The starting design is a 74-residue minibinder that lays a helix and neighboring strands against TsaE, a tRNA threonylcarbamoyladenosine biosynthesis protein from Dethiosulfovibrio. Every structure and binding effect described here is computed, not measured.

Target sequence: MTFSITTTSSEETESFGAAFAKALTPGSIILLNGTLGMGKTTFVRGMLKALGWREVRSPSFTLVNEYDSTIPVAHADLYRLEKVDFRELGLDEYSDDGWVVVIEWPERLTSVPKQEGFSVLFKGNENDAFLRTIEVHPLDDVSRDLFDSLDLENWRS

Starting design: MRLLLLIIVYVGDYTHILELYDDGDPDKVRMFVFRQKKGKKRKRLVPVKIKKDLIPAYIDVFLKRVRRQERKLQ

Computed backbone of the complex, before any changes:
């Protein structure tokens, strides 16, 4: 089952990220698909805020940012890479150790991870620069059951 | 190939090694990353050509891996 919503502002995208965080479990992998400026990082900020993390300024040179939140989070942005195996960045080690691993630009990976989690697609709208469509695709049955248990009726488009 | 950088860190029975080489490519370097447990010939080889402007980012990945190993050996 695919869940889809439309947000009208960065504040709504951030709020949805916070609501989505309730479906996270240790070791989950979250693939964030979409081009620059479609709300991926805003969504991550919402997730981190829900996990008790305040805004953190990270050096722009890092590939993987660590957040010691309620569930620890490793946030990888692969935009600057051509192709990479997720093991080369230690992302498998993070997941095995119970971290949520959030990956922006997952198409740079040479293979799709076969871990518990979600693939999320962010799309813009040609006619309204503030609109974003967010599609959530659970990657396994446990993630699907957790996501389906969330009270998201207010978010339906 | 010319060695540009060698980092060796000892953590318990583990040795972590990062090597960077210049092989003549004006834009990239060759990087090798190893992790070896004492008494074993176990290596995790990362033989990649990386863009020179990503060198600090890959060193950061390596150091974070070392720090995670440190925490596990507490």
């Amino acid at each position: 089952m695919t869940f889809s919503i439309t947000t009208t502002s960065s504040e709504e995208t951030e709020s949805f990220g916070a609501a989505f965080a309730k479906a996270l479990t240790p070791g989950s992998i979250i693939l964030l698909n979409g081009t620059l400026g479609m709300g991926k990082t805003t969504f991550v900020r919402g997730m981190l805020k829900a996990l008790g993390w305040r805004e953190v300024r990270s050096p722009s040179f890092t590939l993987v940012n660590e957040y010691d939140s309620t569930i620890p989070v490793a946030h990888a942005d692969l935009y600057r890479l051509e192709k990479v195996d997720f093991r080369e960045l230690g992302l498998d080690e993070y997941s095995d150790d119970g971290w949520v691993v959030v990956i922006e630009w997952p198409e740079r990976l040479t293979s799709v991870p076969k871990q518990e989690g979600f693939s999320v697609l962010f799309k813009g709208n040609e006619n309204d620069a503030f609109l974003r469509t967010i599609e959530v695709h659970p990657l396994d049955d446990v993630s699907r059951d957790l996501f389906d248990s969330l009270d998201l009726e207010n978010w339906r488009s | 190939m010319r060695l540009l950088l060698l980092i060796i860190v000892y953590v318990g029975d583990y040795t972590h090694i990062l090597e960077l080489y210049d092989d003549g490519d004006p834009d990239k370097v060759r990087m090798f990353v190893f992790r070896q447990k004492k008494g074993k010939k176990r290596k995790r080889l990362v033989p990649v050509k990386i863009k020179k402007d990503l060198i600090p980012a890959y060193i950061d990945v390596f150091l974070k891996r070392v720090r995670r190993q440190e925490r596990k050996l507490q």

On the binder's helix, Leu54, Ala57, Tyr58 and Val61 cover a hydrophobic patch formed by the target's Leu63, Leu81 and Leu89. Farther along, Lys64, Arg65, Arg68 and Lys72 face the target's acidic Glu66, Glu93 and Asp97. The binder's fourth strand rests Val46 and Val48 on the target's Glu88. Each mutant is built on, and compared with, the current lead, initially this design.

## Mutant 1

Does changing arginine 65 to histidine and arginine 68 to tyrosine enhance binding? Both helix arginines form salt bridges with the target's Glu93, and Arg68 also engages its Glu66 and Tyr94.

Prediction: No, it sharply reduces binding. The model finds no reliable placement for the binder, probably because this acidic surface needs the lost positive charge.

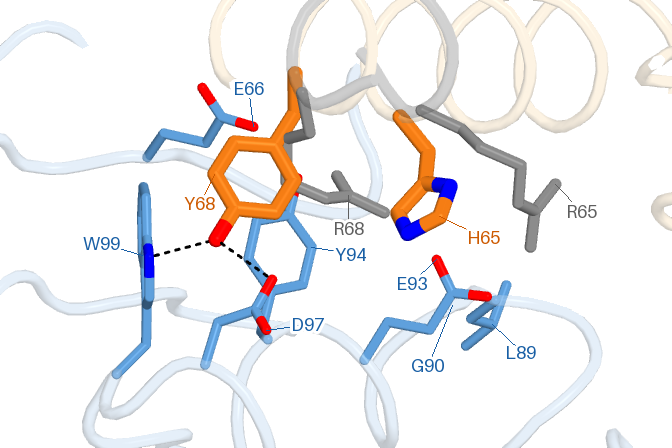
Arginine 65 to histidine and arginine 68 to tyrosine near the target's Glu66, Glu93 and Tyr94, with old side chains gray, new ones orange and target residues blue. Only one of the repeated predictions is pictured each time, with dashes for its possible hydrogen bonds; a bond that most other predictions lack is treated as absent in the text.

## Mutant 2

Is changing valine 46 to isoleucine and arginine 68 to asparagine bad news for binding? Val46 rests on the target's Glu88, while Arg68 bridges its Glu66 and Glu93.

Prediction: Yes, binding suffers. The binder docks differently, with Ile46 against the target's Pro72 and Trp99 and Asn68 hydrogen-bonded to its Asp141. Short, neutral asparagine probably cannot anchor the original pose.

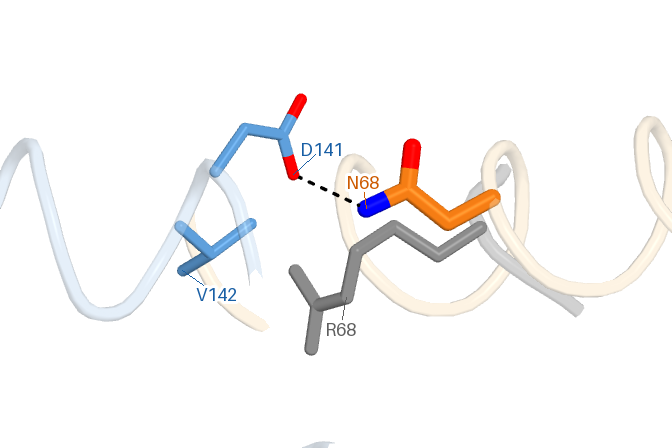
Arginine 68 to asparagine near the target's Asp141 and Val142, with the old binder overlaid on the new pose.

## Mutant 3

Should tyrosine 58 to arginine with lysine 64 to isoleucine be considered a gain-of-binding mutant? Tyr58 covers the target's leucine patch, and Lys64 hydrogen-bonds to the backbone of the target's Val64.

Prediction: No, it loses binding heavily. No dependable pose emerges. Placing a charge among leucines and removing a hydrogen-bond donor could each contribute.

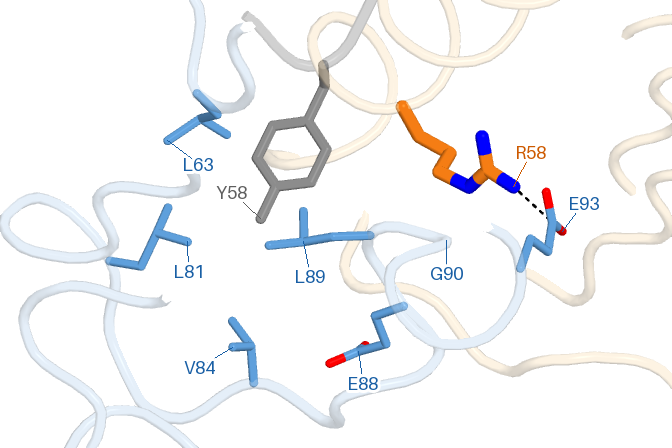
Tyrosine 58 to arginine beside the target's Leu63, Leu81 and Leu89.

## Mutant 4

Does changing arginine 44 to tyrosine and tyrosine 58 to leucine enhance binding? Arg44, on the fourth strand, has no lasting target contact, while Tyr58 spans the target's Leu63, Leu81 and Leu89.

Prediction: No, it greatly reduces binding. Tyr44 stays out of contact, and Leu58 reaches only the target's Leu63. Leucine seems too small to cover the patch, despite added contacts from the binder's Val61 and Arg65.

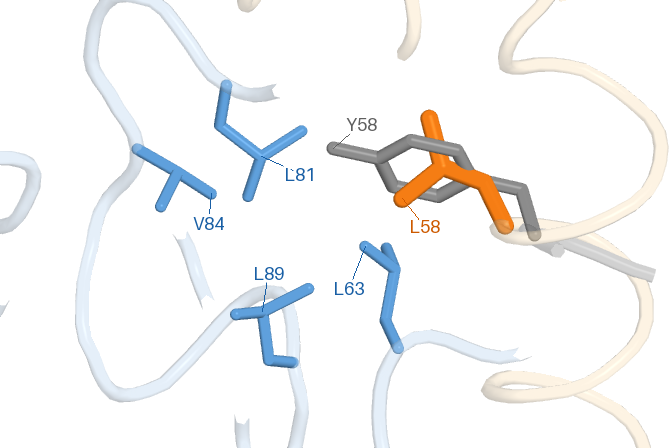
Tyrosine 58 to leucine beside the target's Leu63, Leu81 and Leu89.

## Mutant 5

Is changing methionine 31 to lysine and valine 48 to alanine bad news for binding? Met31, on the third strand, makes no regular target contact, and Val48 leans on the target's Glu88.

Prediction: No, binding rises, and this mutant becomes the current lead. Ala48 still touches Glu88, and Lys31 remains uninvolved. The contacts do not explain the gain, though a smaller residue may fit better and extra positive charge may suit the acidic surface.

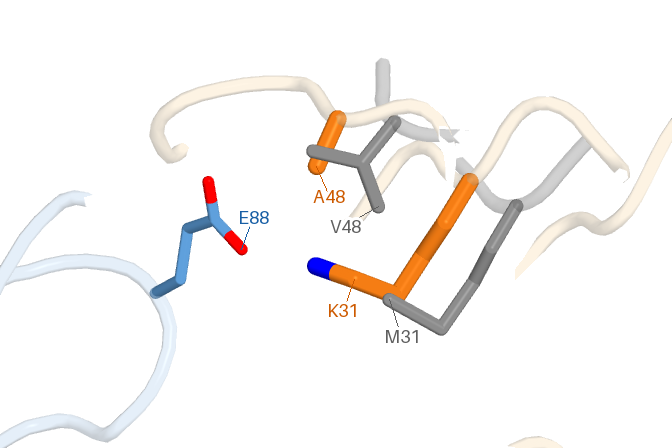
Methionine 31 to lysine and valine 48 to alanine, with the target's Glu88.

## Mutant 6

Should lysine 64 to glutamate with arginine 68 to tyrosine be considered a gain-of-binding mutant? Lys64 lies against the target's Glu66, with which Arg68 forms a salt bridge.

Prediction: No, it loses much of its binding. The pose shifts, taking Tyr68 to the target's Asp68, Pro72 and Trp99. The binder's Glu64 sits near the target's Glu66, so repulsion probably compounds the lost salt bridges.

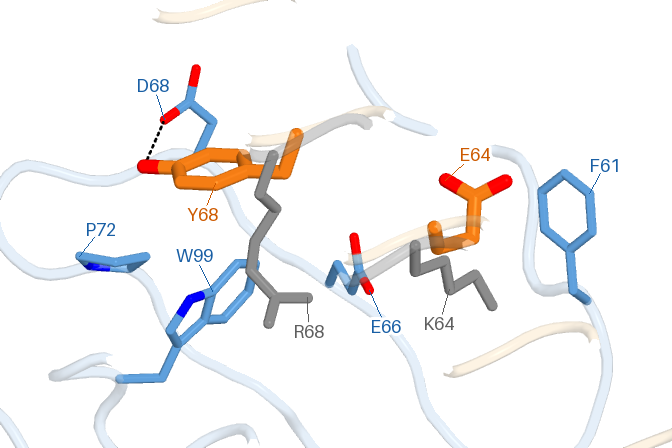
Lysine 64 to glutamate and arginine 68 to tyrosine near the target's Glu66, Asp68 and Trp99, with the old binder overlaid on the new pose.

## Mutant 7

Does changing alanine 48 to leucine and lysine 64 to glutamate enhance binding? Ala48 touches the target's Glu88, and Lys64 contacts its Val64 backbone and Glu66.

Prediction: No, it strongly reduces binding. In a shifted pose, Leu48 meets the target's Lys83, Val84 and Thr110, and Glu64 hydrogen-bonds around its Thr62. The binder's Ala57 and Tyr58 leave the target's Leu63. Added bulk and reversed charge may both displace the helix.

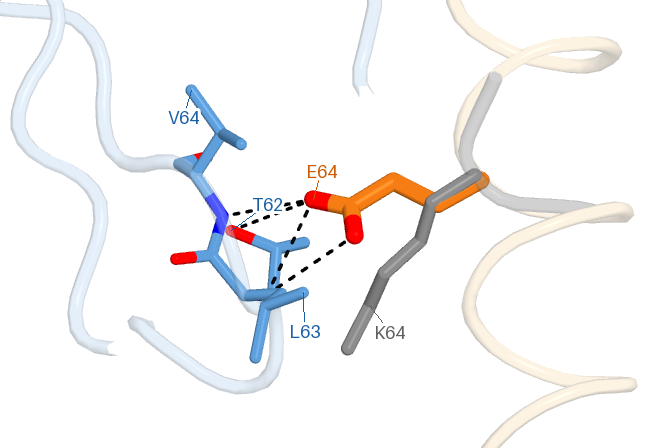
Lysine 64 to glutamate near the target's Thr62, Leu63 and Val64, with the old binder overlaid on the new pose.

## Mutant 8

Is changing arginine 35 to isoleucine and arginine 71 to leucine bad news for binding? Arg35, on the third strand, pairs with the target's Glu93, and Arg71, late in the helix, with its Glu66.

Prediction: No, it is roughly neutral, and the current lead stays. Neither new residue holds a target contact. These salt bridges may be dispensable because the binder's Arg68 serves the same glutamates.

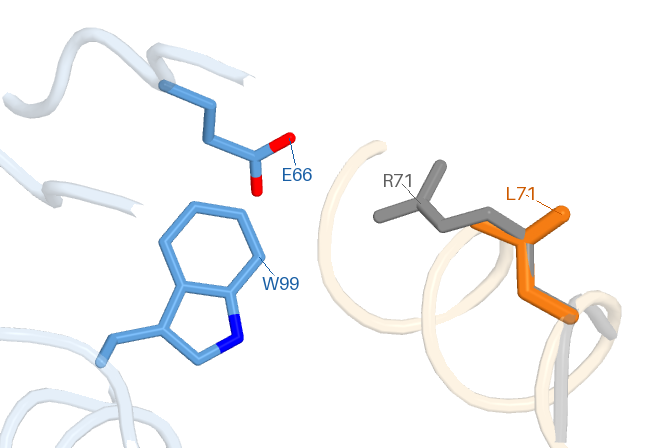
Arginine 71 to leucine near the target's Glu66 and Trp99.

## Mutant 9

Should arginine 30 to tyrosine with proline 47 to glutamate be considered a gain-of-binding mutant? Arg30, on the third strand, has no persistent target contact, and Pro47, on the fourth, grazes the target's Glu88.

Prediction: Yes, it gains binding and becomes the current lead. Neither replacement adds a contact itself. However, the binder's Arg44 now forms salt bridges with the target's Asp92 and Glu93, while Lys28 and Arg35 lose theirs. The effect looks indirect, perhaps a resettling of the strands.

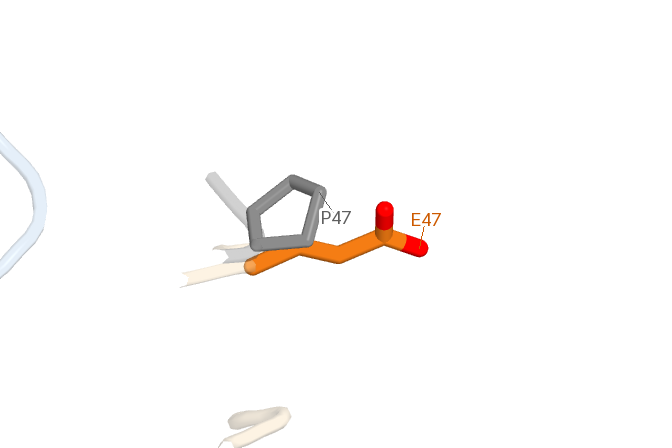
Proline 47 to glutamate, with no target residue close enough to draw.

## Mutant 10

Does changing isoleucine 55 to valine and lysine 64 to leucine enhance binding? Ile55, on the helix, does not engage the target, while Lys64 hydrogen-bonds to the target's Val64 backbone.

Prediction: No, it reduces binding. Val55 remains out of contact. Leu64 lies against the target's Val64 and Glu66 without the hydrogen bond, and the binder's Arg44 loses its salt bridges. Packing alone apparently cannot replace lysine's charged tip.

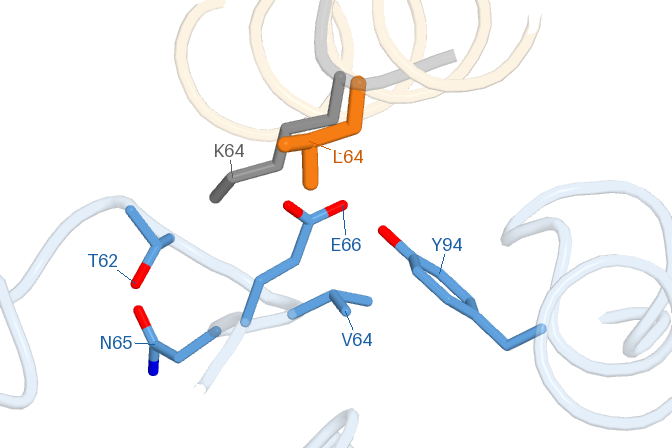
Lysine 64 to leucine beside the target's Val64 and Glu66.

## Mutant 11

Is changing glutamate 47 to valine and alanine 48 to leucine bad news for binding? Glu47 brushes the target's Glu88, and Ala48 sits against it.

Prediction: Yes, binding suffers. Val47 makes no lasting contact. Leu48 still touches Glu88, but the binder's Tyr58 loses a hydrogen bond to that glutamate, suggesting that bulk here disturbs the neighbors.

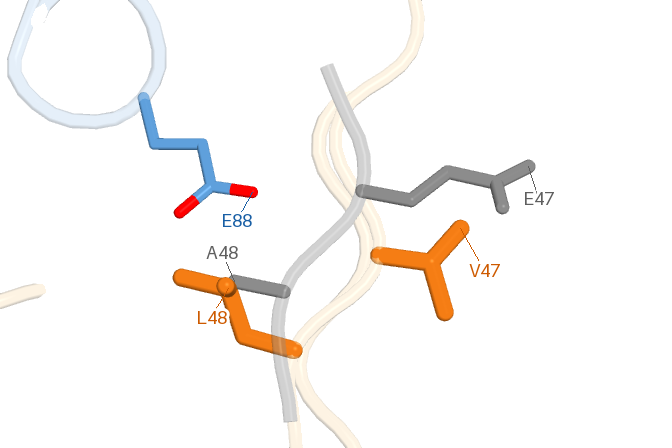
Glutamate 47 to valine and alanine 48 to leucine beside the target's Glu88.

## Mutant 12

Should leucine 54 to valine with lysine 64 to methionine be considered a gain-of-binding mutant? Leu54, early in the helix, contacts the target's Arg80 and Leu81, and Lys64 bonds to its Val64 backbone.

Prediction: No, it loses binding by a wide margin. Val54 reaches only Leu81, and Met64 touches the target's Val64 and Glu66 without a hydrogen bond. The two losses may add up.

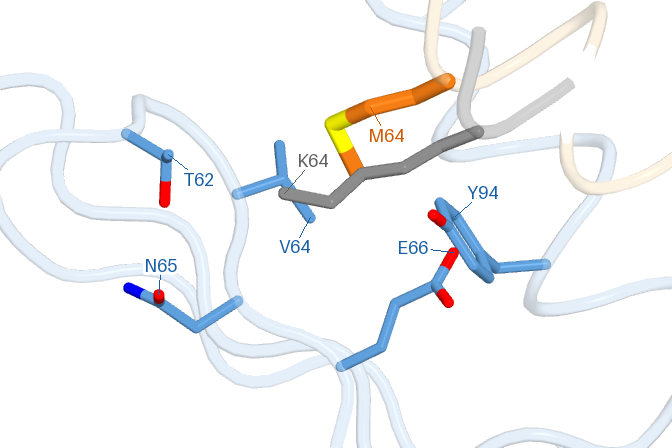
Lysine 64 to methionine beside the target's Val64 and Glu66.

## Mutant 13

Does changing arginine 44 to aspartate and tyrosine 58 to glycine enhance binding? Arg44 pairs with the target's Asp92 and Glu93, while Tyr58 covers its Leu63 and Leu89 and hydrogen-bonds to its Glu88.

Prediction: No, it drastically reduces binding. Neither new residue engages the target. Aspartate is probably repelled by the acids, while glycine leaves the leucines uncovered and may loosen the helix.

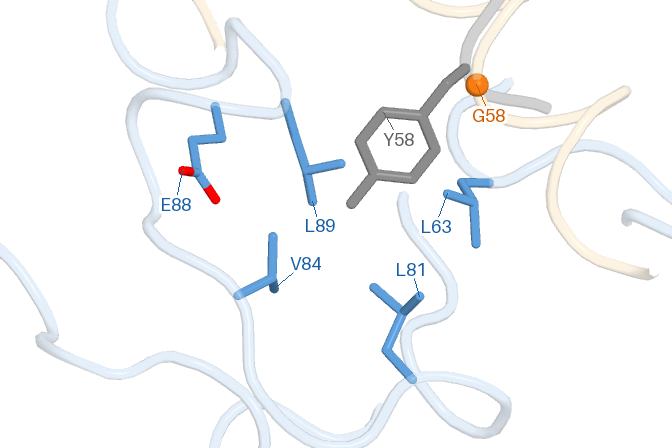
Tyrosine 58 to glycine near the target's Leu63, Glu88 and Leu89.

## Mutant 14

Is changing alanine 48 to serine and lysine 51 to alanine bad news for binding? Ala48 touches the target's Glu88, and Lys51, in a loop, forms a salt bridge with its Glu82.

Prediction: No, binding is about the same, and the current lead stays. Ser48 adds a hydrogen bond to Glu88, while Ala51 loses contact. Either both effects are small or they cancel.

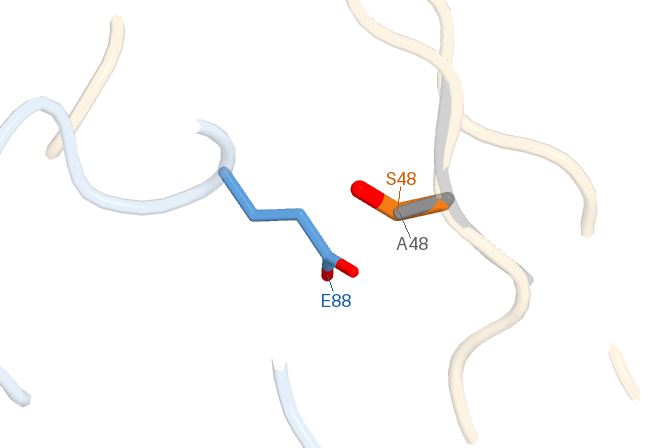
Alanine 48 to serine beside the target's Glu88.

## Mutant 15

Should alanine 48 to valine with lysine 51 to alanine be considered a gain-of-binding mutant? Again, the original residues contact the target's Glu88 and Glu82, respectively.

Prediction: No, it loses binding severely. Val48 touches Glu88, Ala51 is disengaged, and the binder's Arg44 loses its salt bridges. This mutant differs from the previous one only at position 48, so valine is clearly less favored than serine, perhaps because its branched side chain pushes the strand out of place.

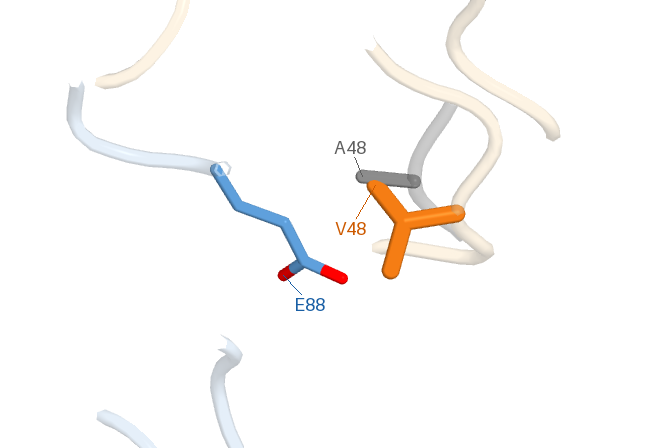
Alanine 48 to valine beside the target's Glu88.

## Mutant 16

Does changing aspartate 53 to glutamate and tyrosine 58 to phenylalanine enhance binding? Asp53, early in the helix, has a backbone hydrogen bond with the target's Arg80, and Tyr58 hydrogen-bonds to its Glu88.

Prediction: No, it greatly reduces binding. Glu53 only skims Arg80. Phe58 covers the target's Leu63, Leu81 and Leu89 but lacks the hydroxyl for Glu88. Either lost hydrogen bond could be responsible.

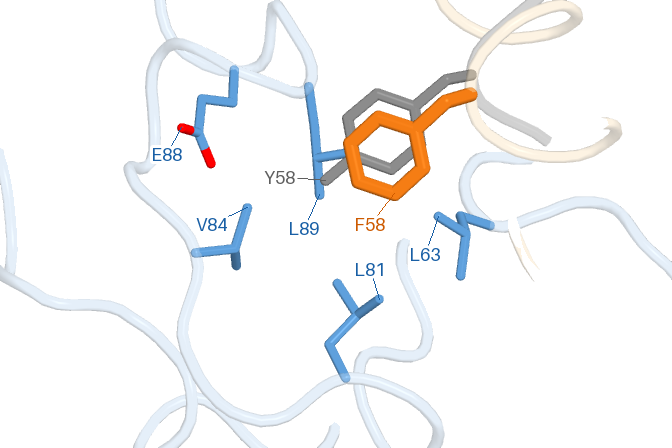
Tyrosine 58 to phenylalanine near the target's Leu63, Leu81, Glu88 and Leu89.

## Mutant 17

Is changing arginine 44 to lysine and arginine 68 to glutamate bad news for binding? Arg44 pairs with the target's Asp92 and Glu93, while Arg68 bridges its Glu66 and Glu93 and lies against its Tyr94 and Trp99.

Prediction: Yes, binding suffers badly. The binder has no convincing pose. Lysine preserves the charge at position 44, so the likelier cause is a negative charge placed between the target's glutamates.

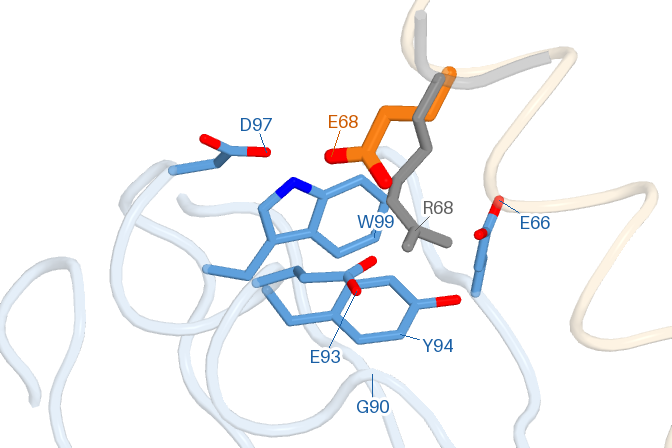
Arginine 68 to glutamate near the target's Glu66, Glu93 and Tyr94, with the mutant overlaid on the earlier design's pose.

## Mutant 18

Should arginine 44 to histidine with aspartate 60 to phenylalanine be considered a gain-of-binding mutant? Arg44 engages the target's Asp92 and Glu93, and Asp60, on the helix, rests on its Phe61.

Prediction: No, it loses binding heavily. His44 scarcely reaches Glu93, and Phe60 holds no contact with the target's Phe61. Histidine is probably too short and too weakly charged to stand in for arginine, though either replacement may contribute.

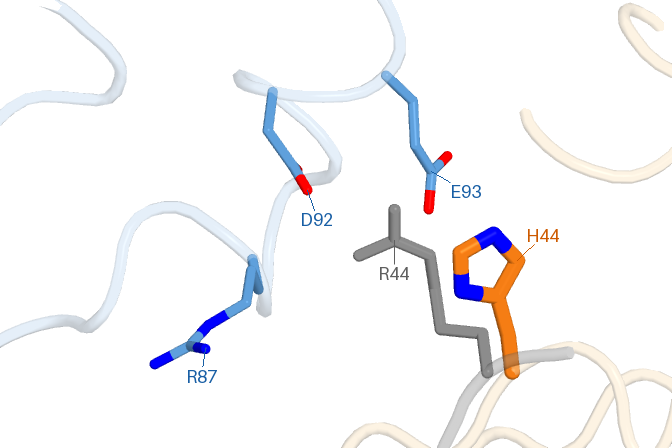
Arginine 44 to histidine near the target's Arg87, Asp92 and Glu93.

## What the target asks of a binder

The best design is mutant 9, which carries methionine 31 to lysine, valine 48 to alanine, arginine 30 to tyrosine and proline 47 to glutamate. It has a confidently modelled interface and is predicted to bind far better than the starting design.

Final design: MRLLLLIIVYVGDYTHILELYDDGDPDKVYKFVFRQKKGKKRKRLVEAKIKKDLIPAYIDVFLKRVRRQERKLQ

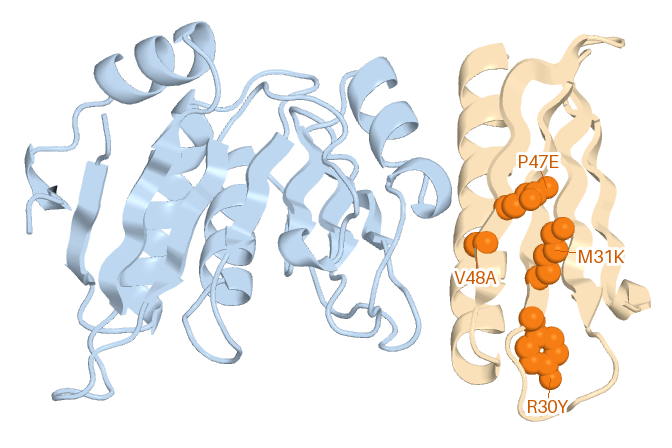
The final complex, with the target pale blue, the binder pale orange and side chains that differ from the start as orange spheres.

Because replacements came in pairs, most lessons about single positions are inferences. The predictions favor a helix that covers the target's Leu63, Leu81 and Leu89 with Leu54, Ala57, Tyr58 and Val61. Tyrosine appears to suit position 58 by offering both a broad ring and a hydroxyl for the target's Glu88.

Toward the acidic surface, they favor long, positive side chains: Arg68 between the target's Glu66 and Glu93, Arg65 beside it, Lys64 at the target's Val64 backbone, and Arg44 at its Asp92 and Glu93. The binder's Arg35 and Arg71 look more expendable. At position 48, against the target's Glu88, small alanine or serine is preferred.

The predictions argue against acidic or neutral replacements at binder positions 64 and 68, losing Arg44's charge, giving up Tyr58, and putting valine or leucine at position 48.